# Side-chain changes in a nanobody directed at a DUF960 protein

A proline at the end of a strand marked the binding site on the target, a DUF960 domain-containing protein from Eubacteriales. Beside it, a helix presented tryptophan, methionine and leucine side chains, forming a largely nonpolar surface. All structures and binding outcomes described here came from prediction, and none was measured.

Target sequence, possibly one domain of the protein: MTKEVYIISIEAPGNIPGALLFHQRRSTKMFENQKFLTHGITAQLPLWMINMLWLMILTMEVSEKDYLQVFTLTKAPTGQHIVHEQEQPPYRYELDVPCDDAVDAKVFVIDDLTHSTMLLAEEY

Starting nanobody (VHH) sequence: QVQLQESGGGLVQPGGSLRLSCAASGFTSSVLGMSWVRQAPGEGREWVSYIFPLIDYKYYARSVKGRFTIARDNVKNTLYLLMDSLKSDDTAVYYCARPQPRGSPGTARDHWGQGTQVTVSS

Predicted complex (target, then binder):
């Protein structure tokens, strides 16, 4: 699935909390490595949504990306509601996308330094 | 400052076609989705179509799917709605919009144009 992971130079606005703690263990290029999807992701999420989640990670405006990115996906009357969070530094971003194929799911994206994996939280 | 100006509306007969345009100015192109929204007299606003070009995503409301086509010309910074097989139910003011992402207050803004009237009358 490596073709779905274009590096997109997007400057999305971010609600960046002041991160006073700096972790030197992570590269500024987190989530720019080889990308994998689990069977659960490919079975449940439409391709546009998979691409959107990767895009949301790539466009974060934070001082540092946490190794764990969390997405809460909720069906809404107008389409798909997406909440994107990380713990350190704290980050939260919400996006609504009109669609006919919304899903309810909790998704993790994890960078283990050699590759990034998108998986359902229940698969962790 | 982002400005959006819709044009191309008018009076047409059922079965006719129109091409709406939305000229955008005052912003860097790019990254957020853009949409067409319509409002009939006495009704709420309804999403018609949505485009998120960087991931090649397009959405059409069920009532217009197969009849309307959304397109964006990145060179002219213009959004289009091509409307075919128009019906009286398509009569509305059509707005071009750039939705504000949630969770990013003060750094992204919803912008709406003034709208363009489409009237489908026999």
């Amino acid at each position: 699935m490596t073709k779905e992971v274009y590096i997109i130079s997007i400057e999305a606005p971010g609600n960046i909390p002041g991160a006073l703690l700096f972790h030197q263990r992570r590269s500024t290029k987190m989530f720019e490595n080889q990308k994998f999807l689990t069977h659960g992701i490919t079975a449940q999420l439409p391709l546009w949504m998979i691409n959107m989640l990767w895009l949301m990670i790539l466009t974060m405006e934070v001082s540092e990306k946490d190794y764990l990115q969390v997405f809460t996906l909720t069906k809404a009357p107008t389409g798909q509601h997406i909440v994107h969070e990380q713990e350190q530094p704290p980050y939260r971003y919400e996006l609504d996308v009109p669609c006919d194929d919304a899903v309810d799911a909790k998704v993790f994206v994890i960078d283990d330094l050699t590759h990034s994996t998108m998986l359902l939280a229940e698969e962790y | 400052q982002v400005q959006l100006q819709e044009s191309g509306g008018g009076l047409v007969q059922p079965g006719g076609s129109l091409r709406l345009s939305c000229a955008a100015s005052g912003f860097t192109s790019s990254v957020l989705g853009m949409s067409w929204v319509r409002q009939a007299p006495g009704e709420g606003r309804e999403w018609v179509s949505y485009i998120f070009p960087l991931i090649d995503y397009k959405y059409y409301a069920r009532s217009v799917k197969g009849r309307f086509t959304i397109a964006r010309d990145n060179v002219k910074n213009t959004l289009y709605l091509l409307m075919d097989s128009l019906k009286s139910d398509d009569t509305a003011v059509y707005y071009c919009a750039r939705p504000q992402p949630r969770g990013s207050p003060g750094t992204a803004r919803d912008h709406w144009g003034q709208g363009t009237q489409v009237t489908v009358s026999s």

Numbering runs sequentially along each chain and follows no antibody scheme. In the starting model, the binder's second complementarity-determining region (CDR2) spanned the helix and the strand bearing that proline, Pro98, while CDR3 met target Tyr93, Glu94 and Asp96. Each mutant was compared with the template, the best design up to that point.

## Ile55 to Thr and Ala108 to Leu

Binder Ile55, in CDR2, rested against Asn51, Met52 and Leu55 of the target helix, while Ala108 in CDR3 had no consistent contact. With both changes installed, the binder was predicted to be inferior. It could not be placed reliably on the target. The smaller, more polar threonine may have covered the helix poorly, although its effect was not isolated.

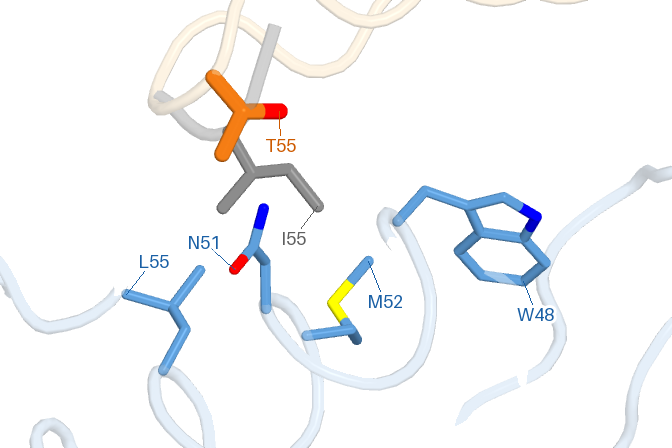
Ile55 to Thr, overlaid on the template pose near target Trp48, Asn51, Met52 and Leu55, with the old side chain gray, the new one orange and target residues blue. Each close-up shows one of several predicted models, with close polar atoms joined by dashes; the discussion ignores those that don't recur across predictions.

## Tyr57 to His and Ser104 to Met

Binder Tyr57, in CDR2, lay against target Trp48 and Val97 and hydrogen-bonded to the backbone of Pro98. Ser104 in CDR3 had no regular partner. Predicted binding moved downward, and no dependable pose emerged. Histidine was perhaps too short to reproduce the tyrosine's hydrogen bond, though the methionine may have contributed.

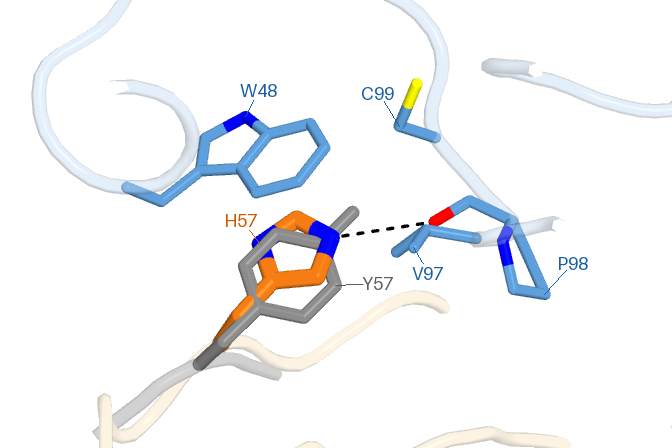
Tyr57 to His, with target Trp48, Val97, Pro98 and Cys99.

## Val31 to Asp

Binder Val31, in CDR1, made no lasting contact with the target. The effect of this single change on computed binding was unfavorable. The mutant's placement was uncertain, and the contacts did not explain the loss. Repulsion from nearby target Glu11 was one possibility.

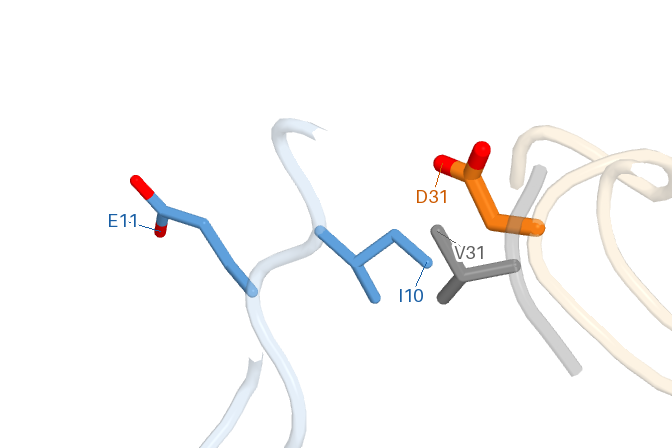
Val31 to Asp, overlaid on the template pose near target Ile10 and Glu11.

## Ile55 to Val and Thr107 to Arg

This mutant shortened binder Ile55, which touched target Asn51, Met52 and Leu55, and put a charge at CDR3 position 107, outside the interface. The pair gave a poorer predicted binder, with no well-defined pose. Even one carbon may have mattered against the helix, but the arginine could equally have been responsible.

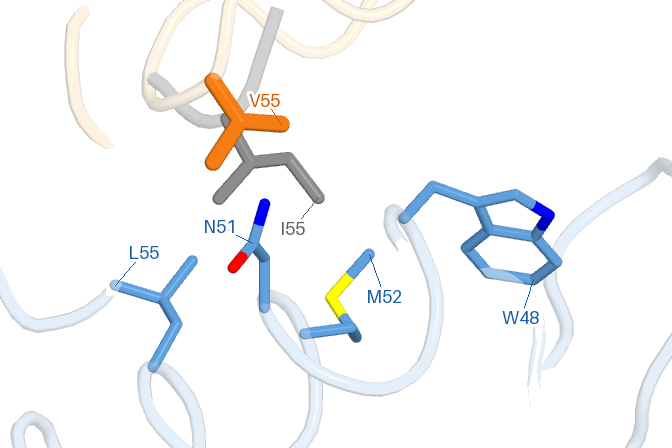
Ile55 to Val, overlaid on the template pose near target Asn51, Met52 and Leu55.

## Leu54 to Met and Tyr59 to Met

Within the binder's CDR2, Leu54 had no stable contact, whereas Tyr59 covered target Pro98 and Cys99. The direction of predicted binding was downward, and the model settled on no clear arrangement. Aromatic rings stack well against proline, and a flexible methionine at position 59 probably could not replace that flat face.

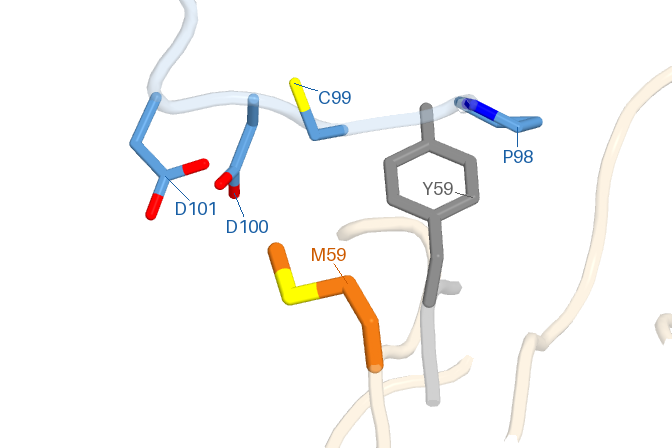
Tyr59 to Met, with target Pro98, Cys99, Asp100 and Asp101.

## Phe52 to Gly and Ser104 to Pro

Binder Phe52, in CDR2, pressed against target Met52 and Leu55, while binder Ser104 lacked a steady partner. The predicted effect was unfavorable, leaving no trustworthy pose. Glycine removed the side chain covering the helix and proline restricted the CDR3 backbone, so either could have accounted for the result.

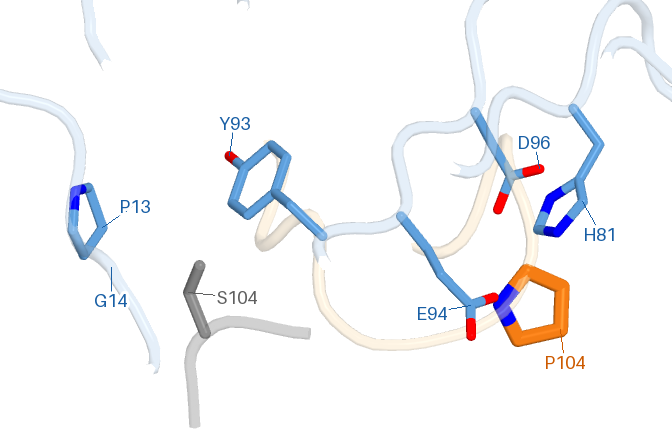
Ser104 to Pro, overlaid on the template pose near target Tyr93, Glu94 and Asp96.

## Gly103 to Ala and Ser104 to Asn

In the binder's CDR3, Gly103 only grazed target Glu94, and Ser104 held no persistent contact. With these changes in place, the binder was expected to be weaker. Its position on the target was unresolved, and such sparse original contacts offered no explanation.

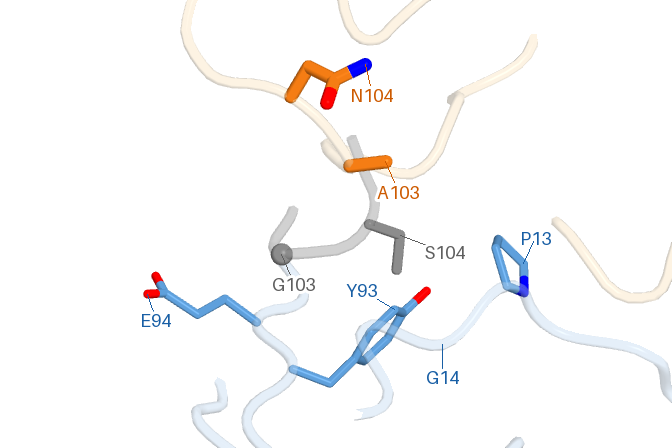
Gly103 to Ala and Ser104 to Asn, overlaid on the template pose near target Pro13, Gly14, Tyr93 and Glu94.

## Tyr57 to Ile and Gly103 to Tyr

Binder Tyr57 bridged target Trp48, Val97 and the Pro98 backbone, while binder Gly103 brushed target Glu94. Taken together, the changes sent computed binding downward. No reliable complex was obtained. Isoleucine has neither a ring nor a hydroxyl, which suggested that position 57 needed more than hydrophobicity, although the added bulk at 103 confounded the comparison.

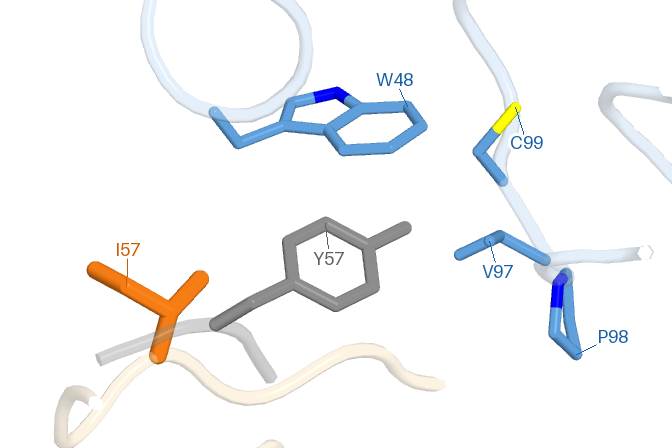
Tyr57 to Ile, overlaid on the template pose near target Trp48, Val97 and Pro98.

## Tyr59 to Arg

Here the binder ring lying over target Pro98 and Cys99 was replaced on its own. The effect on predicted binding was unfavorable, and the new contacts could not be assigned. Although target Asp100 and Asp101 were nearby, a positive charge apparently did not compensate for the lost aromatic packing.

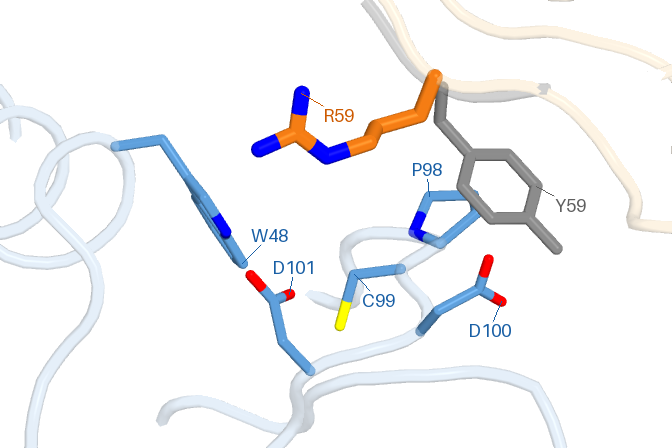
Tyr59 to Arg, overlaid on the template pose near target Pro98, Cys99, Asp100 and Asp101.

## Ser104 to Gln

Binder Ser104 had no sustained contact with the target. With glutamine installed, the binder was predicted to be about equivalent. The longer polar side chain just reached target Asp96, presumably too lightly to matter. The starting design remained the template.

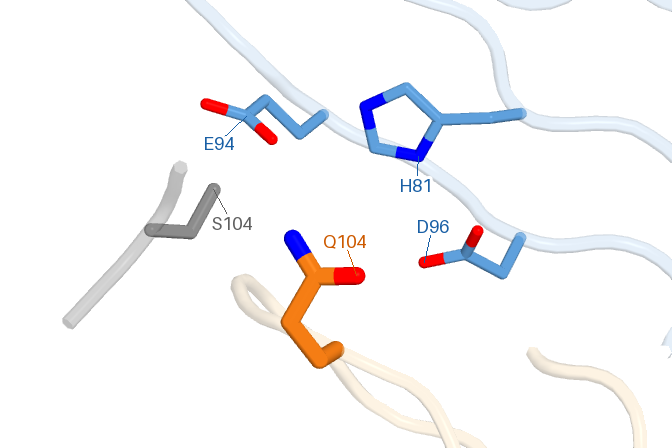
Ser104 to Gln, with the old binder overlaid on the new pose near target His81, Glu94 and Asp96.

## Phe52 to Met and Leu54 to Ala

Binder Phe52 sat on target Met52 and Leu55, and its CDR2 neighbor Leu54 had no firm contact. Predicted binding moved upward. The pose shifted, the binder's new Met52 kept the phenylalanine's partners, and Ala54 came against target Leu55. A flexible nonpolar side chain and a smaller neighbor may have let the loop fit the helix more closely, but neither change was tested alone. This mutant became the template.

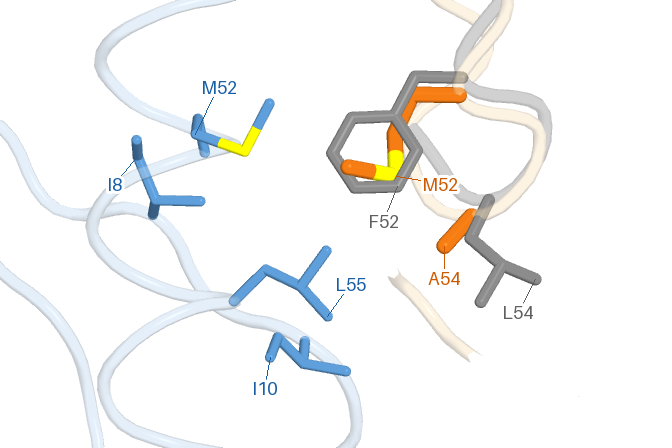
Phe52 to Met and Leu54 to Ala, with target Ile8, Ile10, Met52 and Leu55.

## Tyr59 to Phe and Gly103 to Ser

In the new template, binder Tyr59 still covered target Pro98 and Cys99, and binder Gly103 now skimmed target Arg92. The computed effect on binding was favorable. The pose moved again, with Phe59 retaining the ring's contacts and Ser103 making no steady ones. The hydroxyl at position 59 therefore seemed dispensable, though the gain could have come from either change. Both were carried forward.

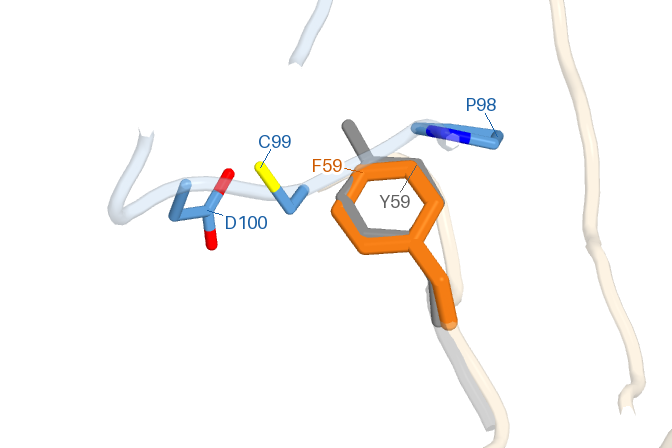
Tyr59 to Phe, with target Pro98, Cys99 and Asp100.

## Ile55 to Asp and Pro101 to Val

Binder Ile55 lay on target Asn51, Met52 and Leu55, and Pro101 in CDR3 leaned on target Tyr93. With both replaced, the binder was predicted to be far inferior. No credible pose remained. Burying a carboxylate against a nonpolar helix is costly and was a likely cause, possibly compounded by the loss of the proline.

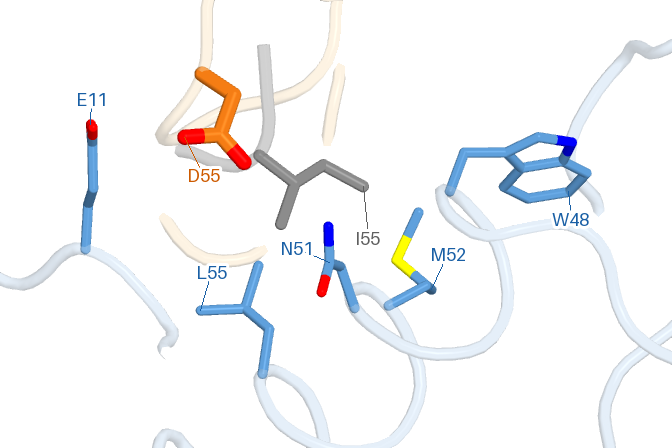
Ile55 to Asp, overlaid on the template pose near target Asn51, Met52 and Leu55.

## Ser30 to Thr and Tyr57 to Asn

Ser30, in the binder's CDR1, had no regular contact, whereas Tyr57 met target Trp48 and Val97 and bonded to the Pro98 backbone. Predicted binding fell steeply, and the mutant could not be positioned with confidence. Asparagine probably lacked both the reach and the surface of tyrosine. This agreed with the histidine and isoleucine mutants, although each carried a second change.

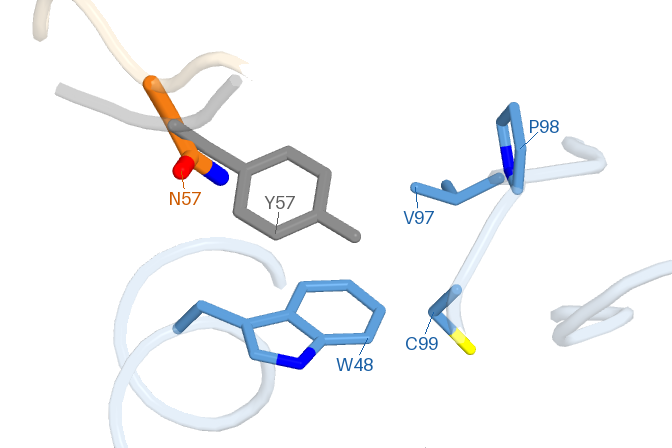
Tyr57 to Asn, overlaid on the template pose near target Trp48, Val97 and Pro98.

## Leu32 to Ile and Pro101 to His

Binder Leu32, in CDR1, had no consistent partner in the template, and binder Pro101 touched target Tyr93. The predicted effect was strongly unfavorable, with no secure pose to inspect. Histidine may have disturbed the shape of CDR3, or the β-branched isoleucine may have fitted poorly in CDR1.

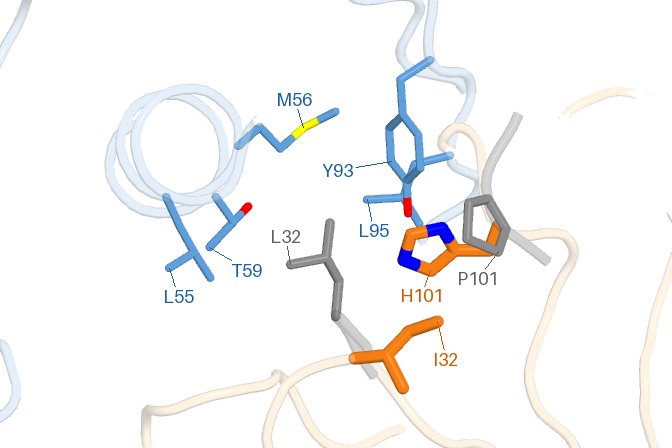
Leu32 to Ile and Pro101 to His, overlaid on the template pose near target Leu55, Tyr93 and Leu95.

## Pro101 to Leu and Pro105 to Arg

Of these CDR3 prolines, Pro101 rested on target Tyr93 and Pro105 made only glancing contact with target Glu94. With leucine and arginine installed, the binder was expected to be inferior. In a shifted pose, Leu101 still met Tyr93, while Arg105 found no stable partner. Contact with Tyr93 was thus apparently not enough. The proline's backbone constraint at 101 may have mattered, or the arginine may have been unwelcome.

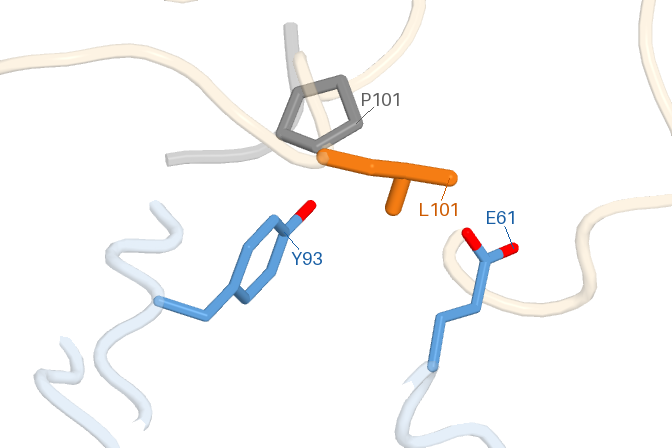
Pro101 to Leu, with target Glu61 and Tyr93.

## Pro105 to Ala

Binder Pro105, at the fringe of target Glu94, was changed alone. The direction of predicted binding was upward. Ala105 made no steady contact itself, but binder Leu32 gained packing against target Leu95, while binder Ala54 lost its contact with target Leu55. The benefit was probably indirect, with a less constrained CDR3 letting the interface resettle. The change was kept.

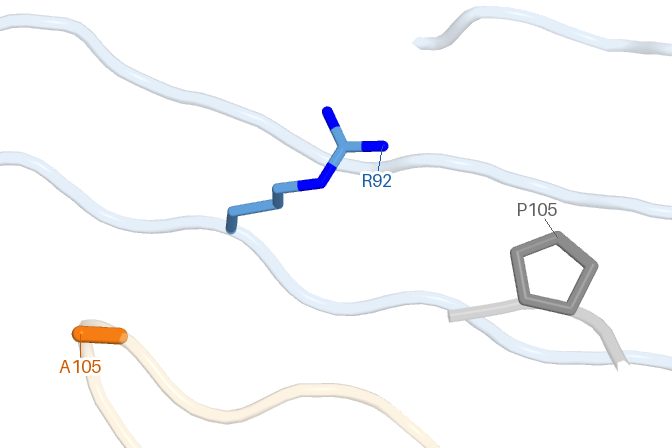
Pro105 to Ala, with the old binder overlaid on the new pose near target Arg92.

## The combined changes

The best design overall carried Phe52 to Met, Leu54 to Ala, Tyr59 to Phe, Gly103 to Ser and Pro105 to Ala. It was predicted to bind far better than the start, and its interface was modelled with moderate confidence.

Final sequence: QVQLQESGGGLVQPGGSLRLSCAASGFTSSVLGMSWVRQAPGEGREWVSYIMPAIDYKFYARSVKGRFTIARDNVKNTLYLLMDSLKSDDTAVYYCARPQPRSSAGTARDHWGQGTQVTVSS

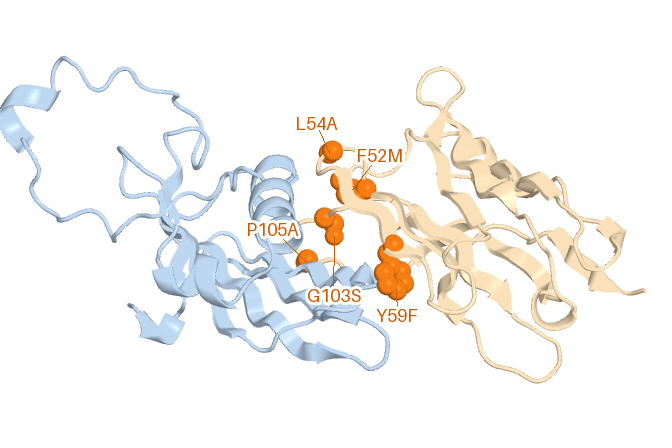
The whole final complex, with the target pale blue, the binder pale orange and side chains that differ from the start as orange spheres.

## What the target wanted from a binder

The predictions favored aromatic side chains around target Pro98, supplied by binder framework residue Trp47 and by Tyr50, Tyr57 and Phe59 of CDR2. Position 57 was best served by tyrosine, which joined packing on target Trp48 to a hydrogen bond with the Pro98 backbone. Position 59 appeared to need the ring but not the hydroxyl. Trp47 and Tyr50 were never varied.

Against the target helix, the predictions favored nonpolar binder residues: isoleucine at 55, and methionine at 52 paired with alanine at 54. Binder Leu32 linked target Leu55 to Tyr93 and Leu95 on the strand. In CDR3, Pro99 lay against target Leu95 and the Gln100 backbone hydrogen-bonded to target Tyr93. Alanine was preferred at binder position 105 and proline at 101, although neither was among the final contacts.

The predictions argued against aspartate at binder position 31, glycine at 52, smaller or polar residues at 55, any tested replacement of Tyr57 or Pro101, and loss of the ring at 59. Of these, only Val31 to Asp and Tyr59 to Arg were tested alone, so the other cautions remained inferences from paired changes.